Side-chain replacements in a minibinder against PqqD

The target is PqqD, a bacterial peptide chaperone in pyrroloquinoline quinone biosynthesis. Its binding site spans several strands, their loops and a neighboring helix, mixing hydrophobic side chains with many arginines. All structures and binding effects described here come from computation, and none has been measured in a laboratory.

Target sequence: MEISPVPNDGAAADPAATPRPTPPAVPPSGHPALSRHVRMRFDRTRERYVLLGPESVIVLNPTGADILGLCDGQRTVSDVAAELQGRYDRVVDDEVATFLARLVANRCVEIDDGP

Starting binder, 93 residues: PSKKIIKELYKFVEKAENAKSKEELIKIILDFKKFLKKNGLPLPPGIEDFETLRLGEPIARELILKLLDDVEEYKEMVVNFFKEIIKEIEKNQ

Each variant is compared with the reference, the best design so far. Residues belong to the binder unless marked as the target's.

The first variant has proline in place of Ala60, which grazes target Val57, and glycine in place of Glu73, which forms salt bridges with target Arg39 and Arg41. It is predicted to weaken binding. Pro60 adds packing, but both bridges vanish, as does a backbone hydrogen bond from Leu53 to target Val57. Both new residues can also destabilize helices.

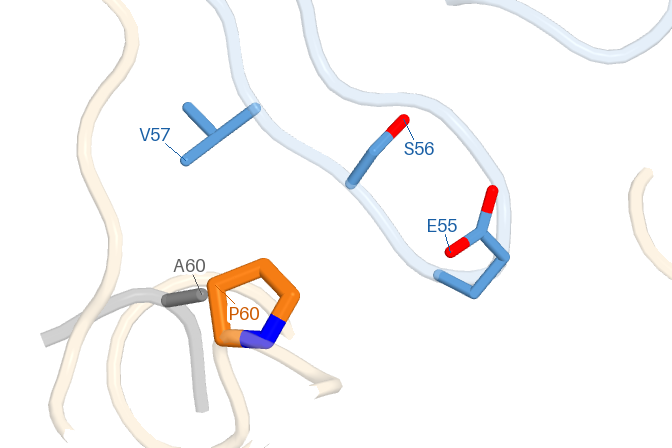
Proline in place of Ala60 near target Glu55, Ser56 and Val57, with the old side chain gray, the new one orange and target residues blue. In every panel, a dashed line is a polar contact in that particular model; a bond that most other predictions lack is treated as absent in the text.

Next come glycine in place of Leu63, which rests on target Asp43 and Val57, and arginine in place of Glu73. The pair is predicted to be strongly deleterious, and no reliable binding arrangement emerges. Plausibly, glycine leaves a cavity while arginine repels the target arginines that glutamate attracted.

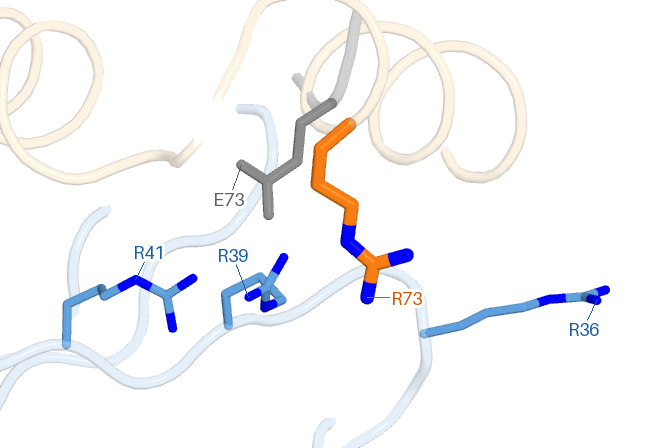
Arginine in place of Glu73, with target Arg36, Arg39 and Arg41.

Asp49 forms a salt bridge with target Arg102, and Leu53 pairs through its backbone with target Val57. Asparagine in place of Asp49 with methionine in place of Leu53 is predicted to weaken binding. The binder shifts: the bridge disappears, Leu55 takes over the pairing, and Glu51 loses its backbone bond to target Val59. This slipped strand alignment may explain the cost.

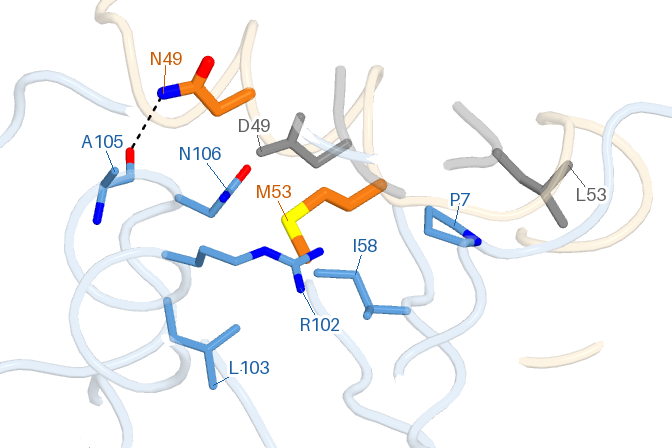
Methionine in place of Leu53 and asparagine in place of Asp49, binders superposed, near target Ile58, Arg102 and Asn106.

Lys66 makes a salt bridge to target Asp43 and a hydrogen bond to target Thr45, while Met77 lies against target His37, Arg39 and Gly53. Leucine in place of Lys66 and isoleucine in place of Met77 are together predicted to be deleterious. Ile77 keeps similar packing, but Leu66 has no lasting contact, suggesting that the lost polar interactions matter.

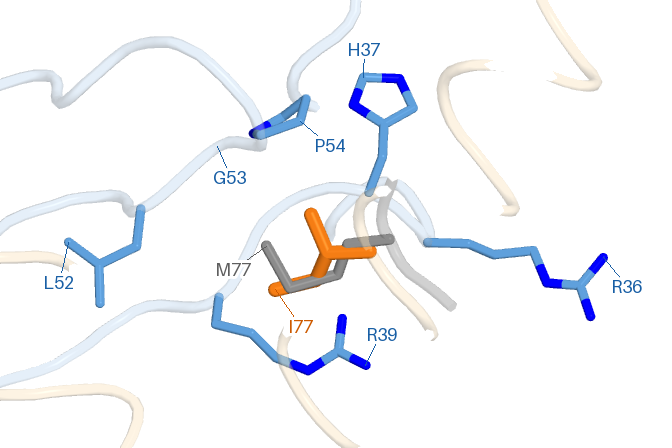
Isoleucine in place of Met77, with target His37, Arg39 and Pro54.

Another variant combines isoleucine in place of Lys66 with leucine in place of Phe81, whose ring covers target His37, Pro54 and Glu55. It is predicted to weaken binding. Ile66 forms no stable contact, and the smaller Leu81 reaches only target Pro54. Either loss could be responsible.

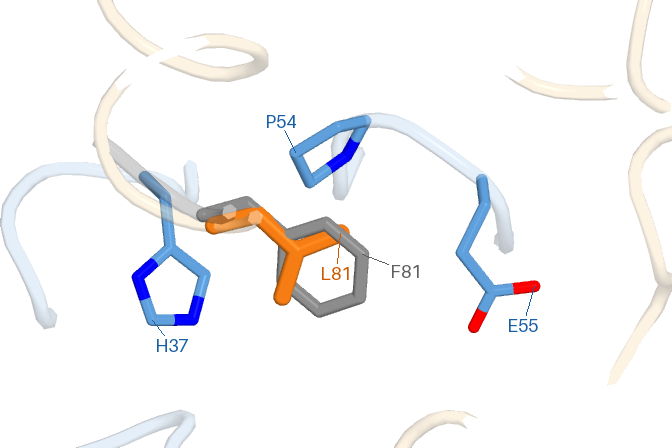
Leucine in place of Phe81, with target His37, Pro54 and Glu55.

Tyrosine in place of the strand-pairing Leu53 comes with glutamate in place of Ile59, which brushes target Arg46. The pair is predicted to be beneficial and becomes the reference. Tyr53 keeps the backbone bond and Glu51 gains a salt bridge with target Arg48. Glu59 has no persistent partner, though its charge may suit the nearby arginines. Neither replacement can be credited alone.

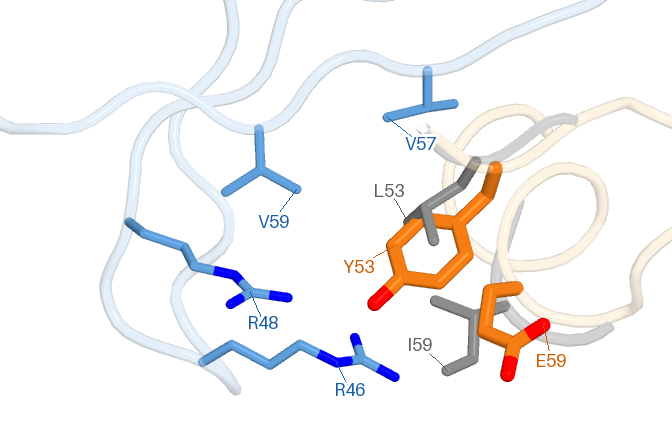
Tyrosine in place of Leu53 and glutamate in place of Ile59, with target Arg46, Arg48, Val57 and Val59.

Phe50 nestles among target Ile58, Phe99, Arg102 and Leu103, and Glu51 engages target Arg48 and Val59. With glycine in place of Phe50 and aspartate in place of Glu51, the change is predicted to be deleterious. Asp51 keeps only its backbone bond, and Gly50 leaves a largely hydrophobic patch uncovered, probably the greater loss.

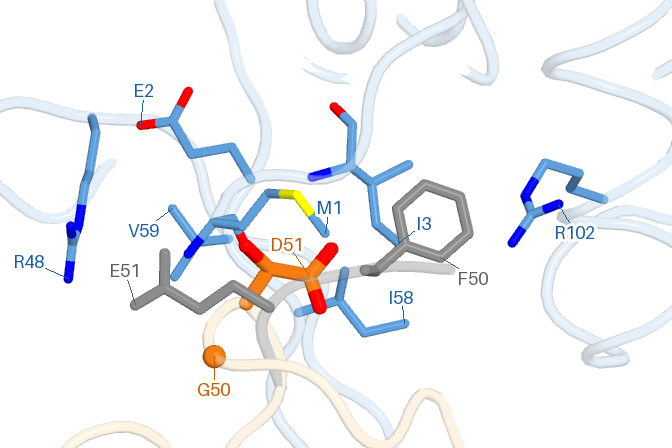
Glycine in place of Phe50 and aspartate in place of Glu51, with target Arg48, Ile58, Val59 and Arg102.

The next variant removes four negative charges: asparagine in place of Asp49, methionine in place of both Glu51 and Glu84, and glutamine in place of Glu88. The first three form salt bridges with target Arg20, Arg48 and Arg107, respectively, and Glu88 skims target Arg107. The combination is predicted to be neutral, so the reference stays. The bridges go, but Met51 keeps the backbone bond and Met84 packs on target His37 and Arg107, perhaps compensating. Tolerance of Asn49 here hints that Met53 contributed to the earlier slip.

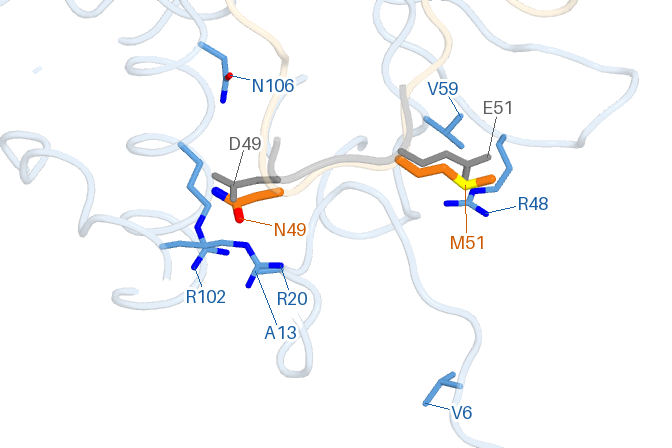
Methionine in place of Glu51 and asparagine in place of Asp49, with target Arg20, Arg48, Val59 and Arg102.

Aspartate in place of Glu51 now accompanies asparagine in place of Thr52, which leans on target Ile58. The effect is predicted to be neutral. Asn52 makes only light contact, and Asp51 loses the salt bridge but holds target Val59. This points to Gly50 as the earlier liability.

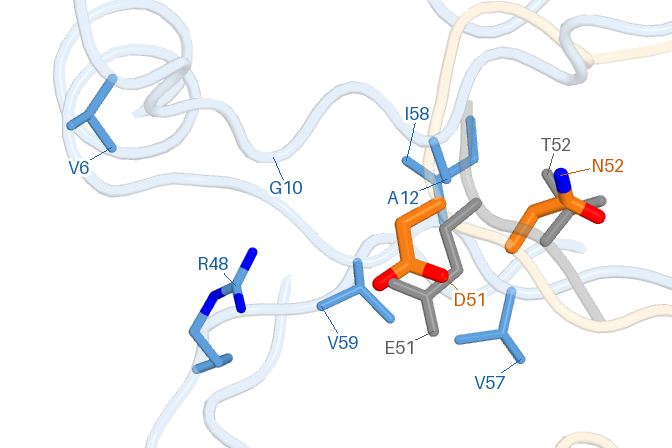
Aspartate in place of Glu51 and asparagine in place of Thr52, with target Arg48, Val57, Ile58 and Val59.

Ala60 and Leu63 both border target Val57, and Leu63 also meets target Asp43. Glycine in place of Ala60 with asparagine in place of Leu63 is predicted to leave binding about unchanged. Asn63 still packs on target Val57 and hydrogen-bonds to target Arg46, possibly offsetting two salt bridges lost elsewhere.

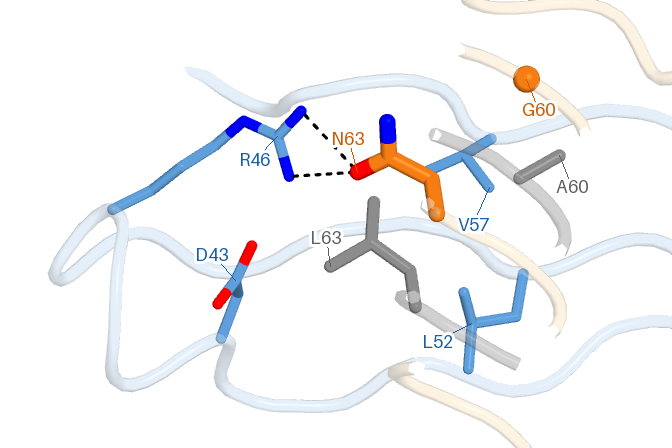
Asparagine in place of Leu63 and glycine in place of Ala60, with target Asp43, Arg46 and Val57.

Ile29 packs on target Pro54 and Glu55, Leu68 on target Arg39 and Leu52; Val78 grazes target Pro54, and Lys91 has no regular partner. Valine in place of Ile29, threonine in place of Val78 and alanine in place of both Leu68 and Lys91 are predicted to strengthen binding. All four carry forward into a new reference. None adds a contact itself, but target Arg41 gains a hydrogen bond to the Leu67 backbone and a salt bridge with Asp69. The smaller Ala68 may let this loop settle closer, although no variant isolates it.

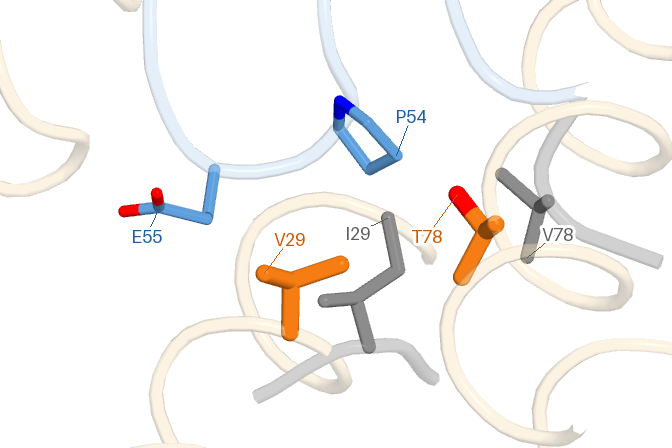
Valine in place of Ile29 and threonine in place of Val78, with target Pro54 and Glu55.

Ile47 rests on target Asn106, while Thr52 lightly touches the target strand. Phenylalanine in place of Ile47 with asparagine in place of Thr52 is predicted to be neutral. Both new residues pack on target Ile58, and Phe47 also reaches target Ser56, but the added contact brings no evident gain.

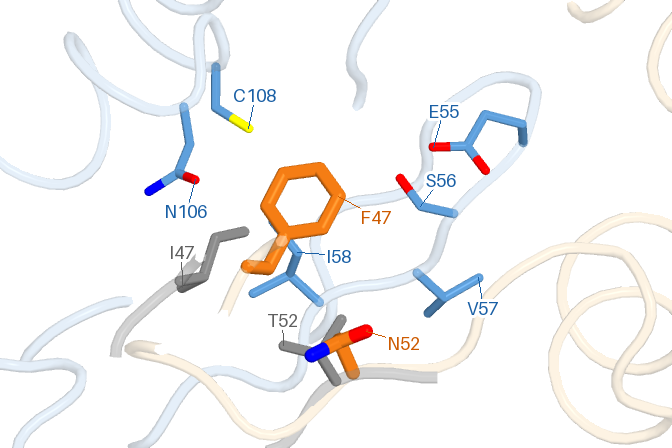
Phenylalanine in place of Ile47 and asparagine in place of Thr52, with target Ser56, Ile58 and Asn106.

Pro44 contacts target Arg107, Glu48 bridges to target Arg20, Phe50 fills its patch, and Tyr74 packs against and hydrogen-bonds to target Pro54. A variant with glutamate in place of Pro44, arginine in place of Glu48, tryptophan in place of Phe50 and glycine in place of Tyr74 is predicted to weaken binding greatly. The binder moves, and none of the four keeps a stable contact. Charge reversal, an oversized ring and a deleted ring are all plausible causes.

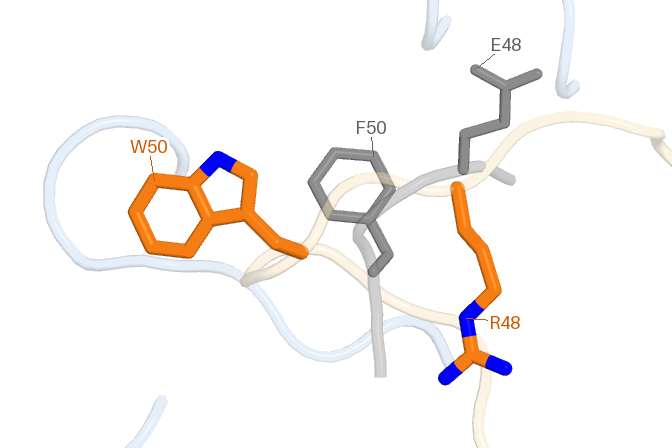
Tryptophan in place of Phe50 and arginine in place of Glu48, with the binders superposed.

Asparagine in place of Thr52 returns with arginine in place of Lys66, which in this reference hydrogen-bonds to target Thr45. Binding is predicted to stay about the same. Arg66 keeps that bond and bridges to target Asp43, but sits near the like-charged target Arg46, and the Leu67 backbone bond is lost. These effects may cancel.

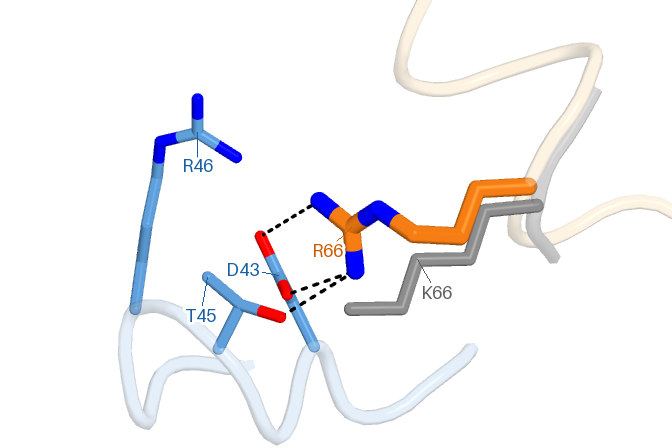
Arginine in place of Lys66, with target Asp43, Thr45 and Arg46.

Tyr53 and Leu55 pair with target Val57 and Glu55, while Leu63 and Leu67 flank target Asp43. Here phenylalanine in place of Tyr53 and lysine in place of Leu55 join tyrosine in place of Leu63 and phenylalanine in place of Leu67. The set is predicted to be strongly deleterious. Yet the backbone pairing survives, and Tyr63 adds hydrogen bonds to target Asp43 and Arg48. The contacts do not explain the result, though two new rings could crowd the helix.

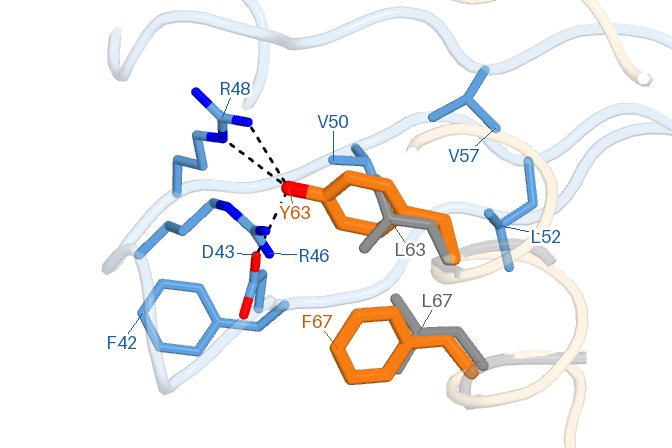
Tyrosine in place of Leu63 and phenylalanine in place of Leu67, with target Asp43, Arg48, Val50 and Leu52.

Pro45 and Ile47 lie by target Asn106, Glu51 engages target Arg48 and Val59, and Glu90 has no consistent contact. Glutamate in place of Pro45, phenylalanine in place of Ile47, aspartate in place of Glu51 and lysine in place of Glu90 are predicted to be neutral overall. Phe47 adds a backbone bond to target Asn106, and Asp51 gives up the salt bridge but preserves strand pairing, apparently a fair exchange.

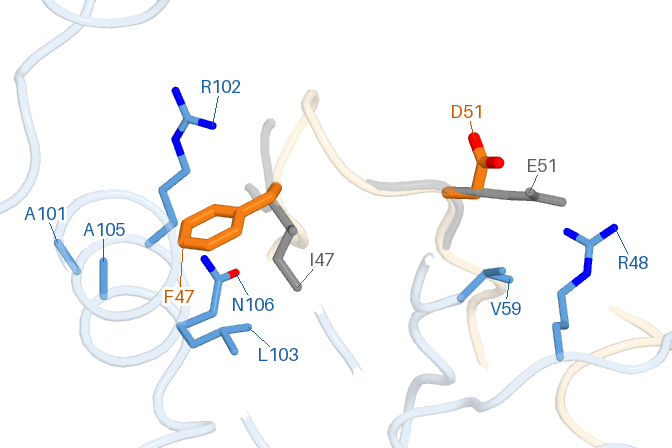
Aspartate in place of Glu51 and phenylalanine in place of Ile47, with target Arg48, Val59 and Asn106.

Pro45 skirts the end of the target helix, Asp49 bridges to target Arg102, and Leu55 and Phe81 both meet target Glu55. Valine in place of Pro45, isoleucine in place of both Asp49 and Phe81, and phenylalanine in place of Leu55 are predicted to weaken binding sharply. No dependable complex is modelled, so the cause is uncertain, but this is again a variant lacking the Phe81 ring.

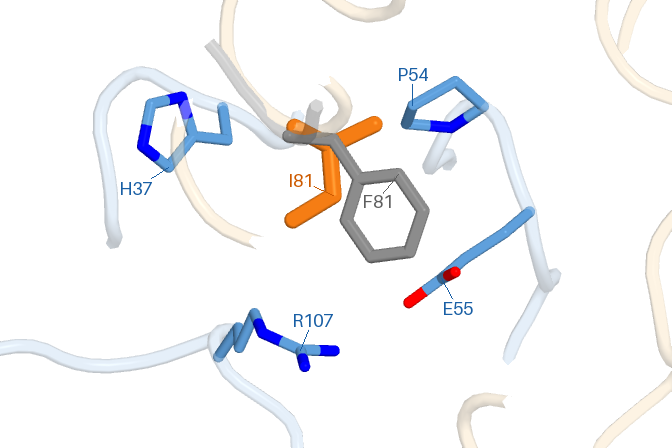
Isoleucine in place of Phe81, with target His37, Pro54, Glu55 and Arg107.

Aspartate in place of Glu51 and asparagine in place of Thr52, both along the target strand, recur on the current reference. The pair is again predicted to be neutral. Asn52 packs on target Ile58, and Asp51 holds target Val59 without the salt bridge, suggesting that the backbone matters more here.

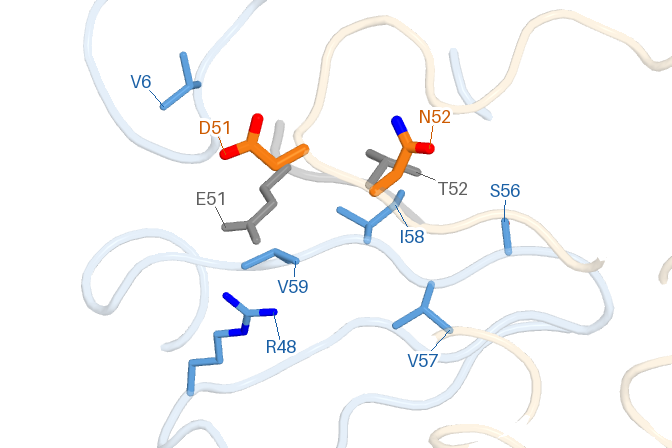
Aspartate in place of Glu51 and asparagine in place of Thr52, with target Arg48, Ser56, Ile58 and Val59.

The best design overall carries Val29, Tyr53, Glu59, Ala68, Thr78 and Ala91. Its interface is modelled with confidence, and it is predicted to bind more strongly than the starting design.

Final binder: PSKKIIKELYKFVEKAENAKSKEELIKIVLDFKKFLKKNGLPLPPGIEDFETYRLGEPEARELILKLADDVEEYKEMTVNFFKEIIKEIEANQ

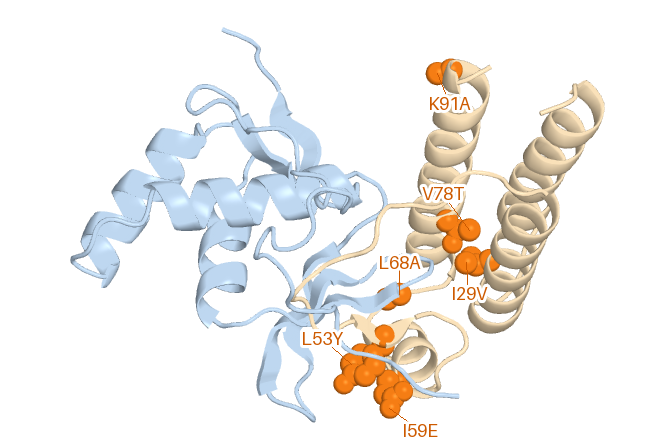
The final complex, target pale blue and binder pale orange, with side chains that differ from the start as orange spheres.

For this target, the predictions favor a binder whose backbone at positions 51, 53 and 55 pairs with target Val59, Val57 and Glu55, with Phe50 filling the adjacent hydrophobic patch. They also favor Tyr74 and Phe81 around target Pro54, acidic Glu73 facing target Arg39 and Arg41, and lysine or arginine at 66 near target Asp43 and Thr45. Tyr53 with Glu59, and the set including the small Ala68, are favored as groups. Positions 47, 51 and 52 tolerate some variety, and position 63 accepts leucine or asparagine. Although the evidence comes from combined replacements, the predictions argue against shifting the strand, removing the aromatic anchors, pointing arginines at the target's own, or loading positions 63 and 67 with bulky rings.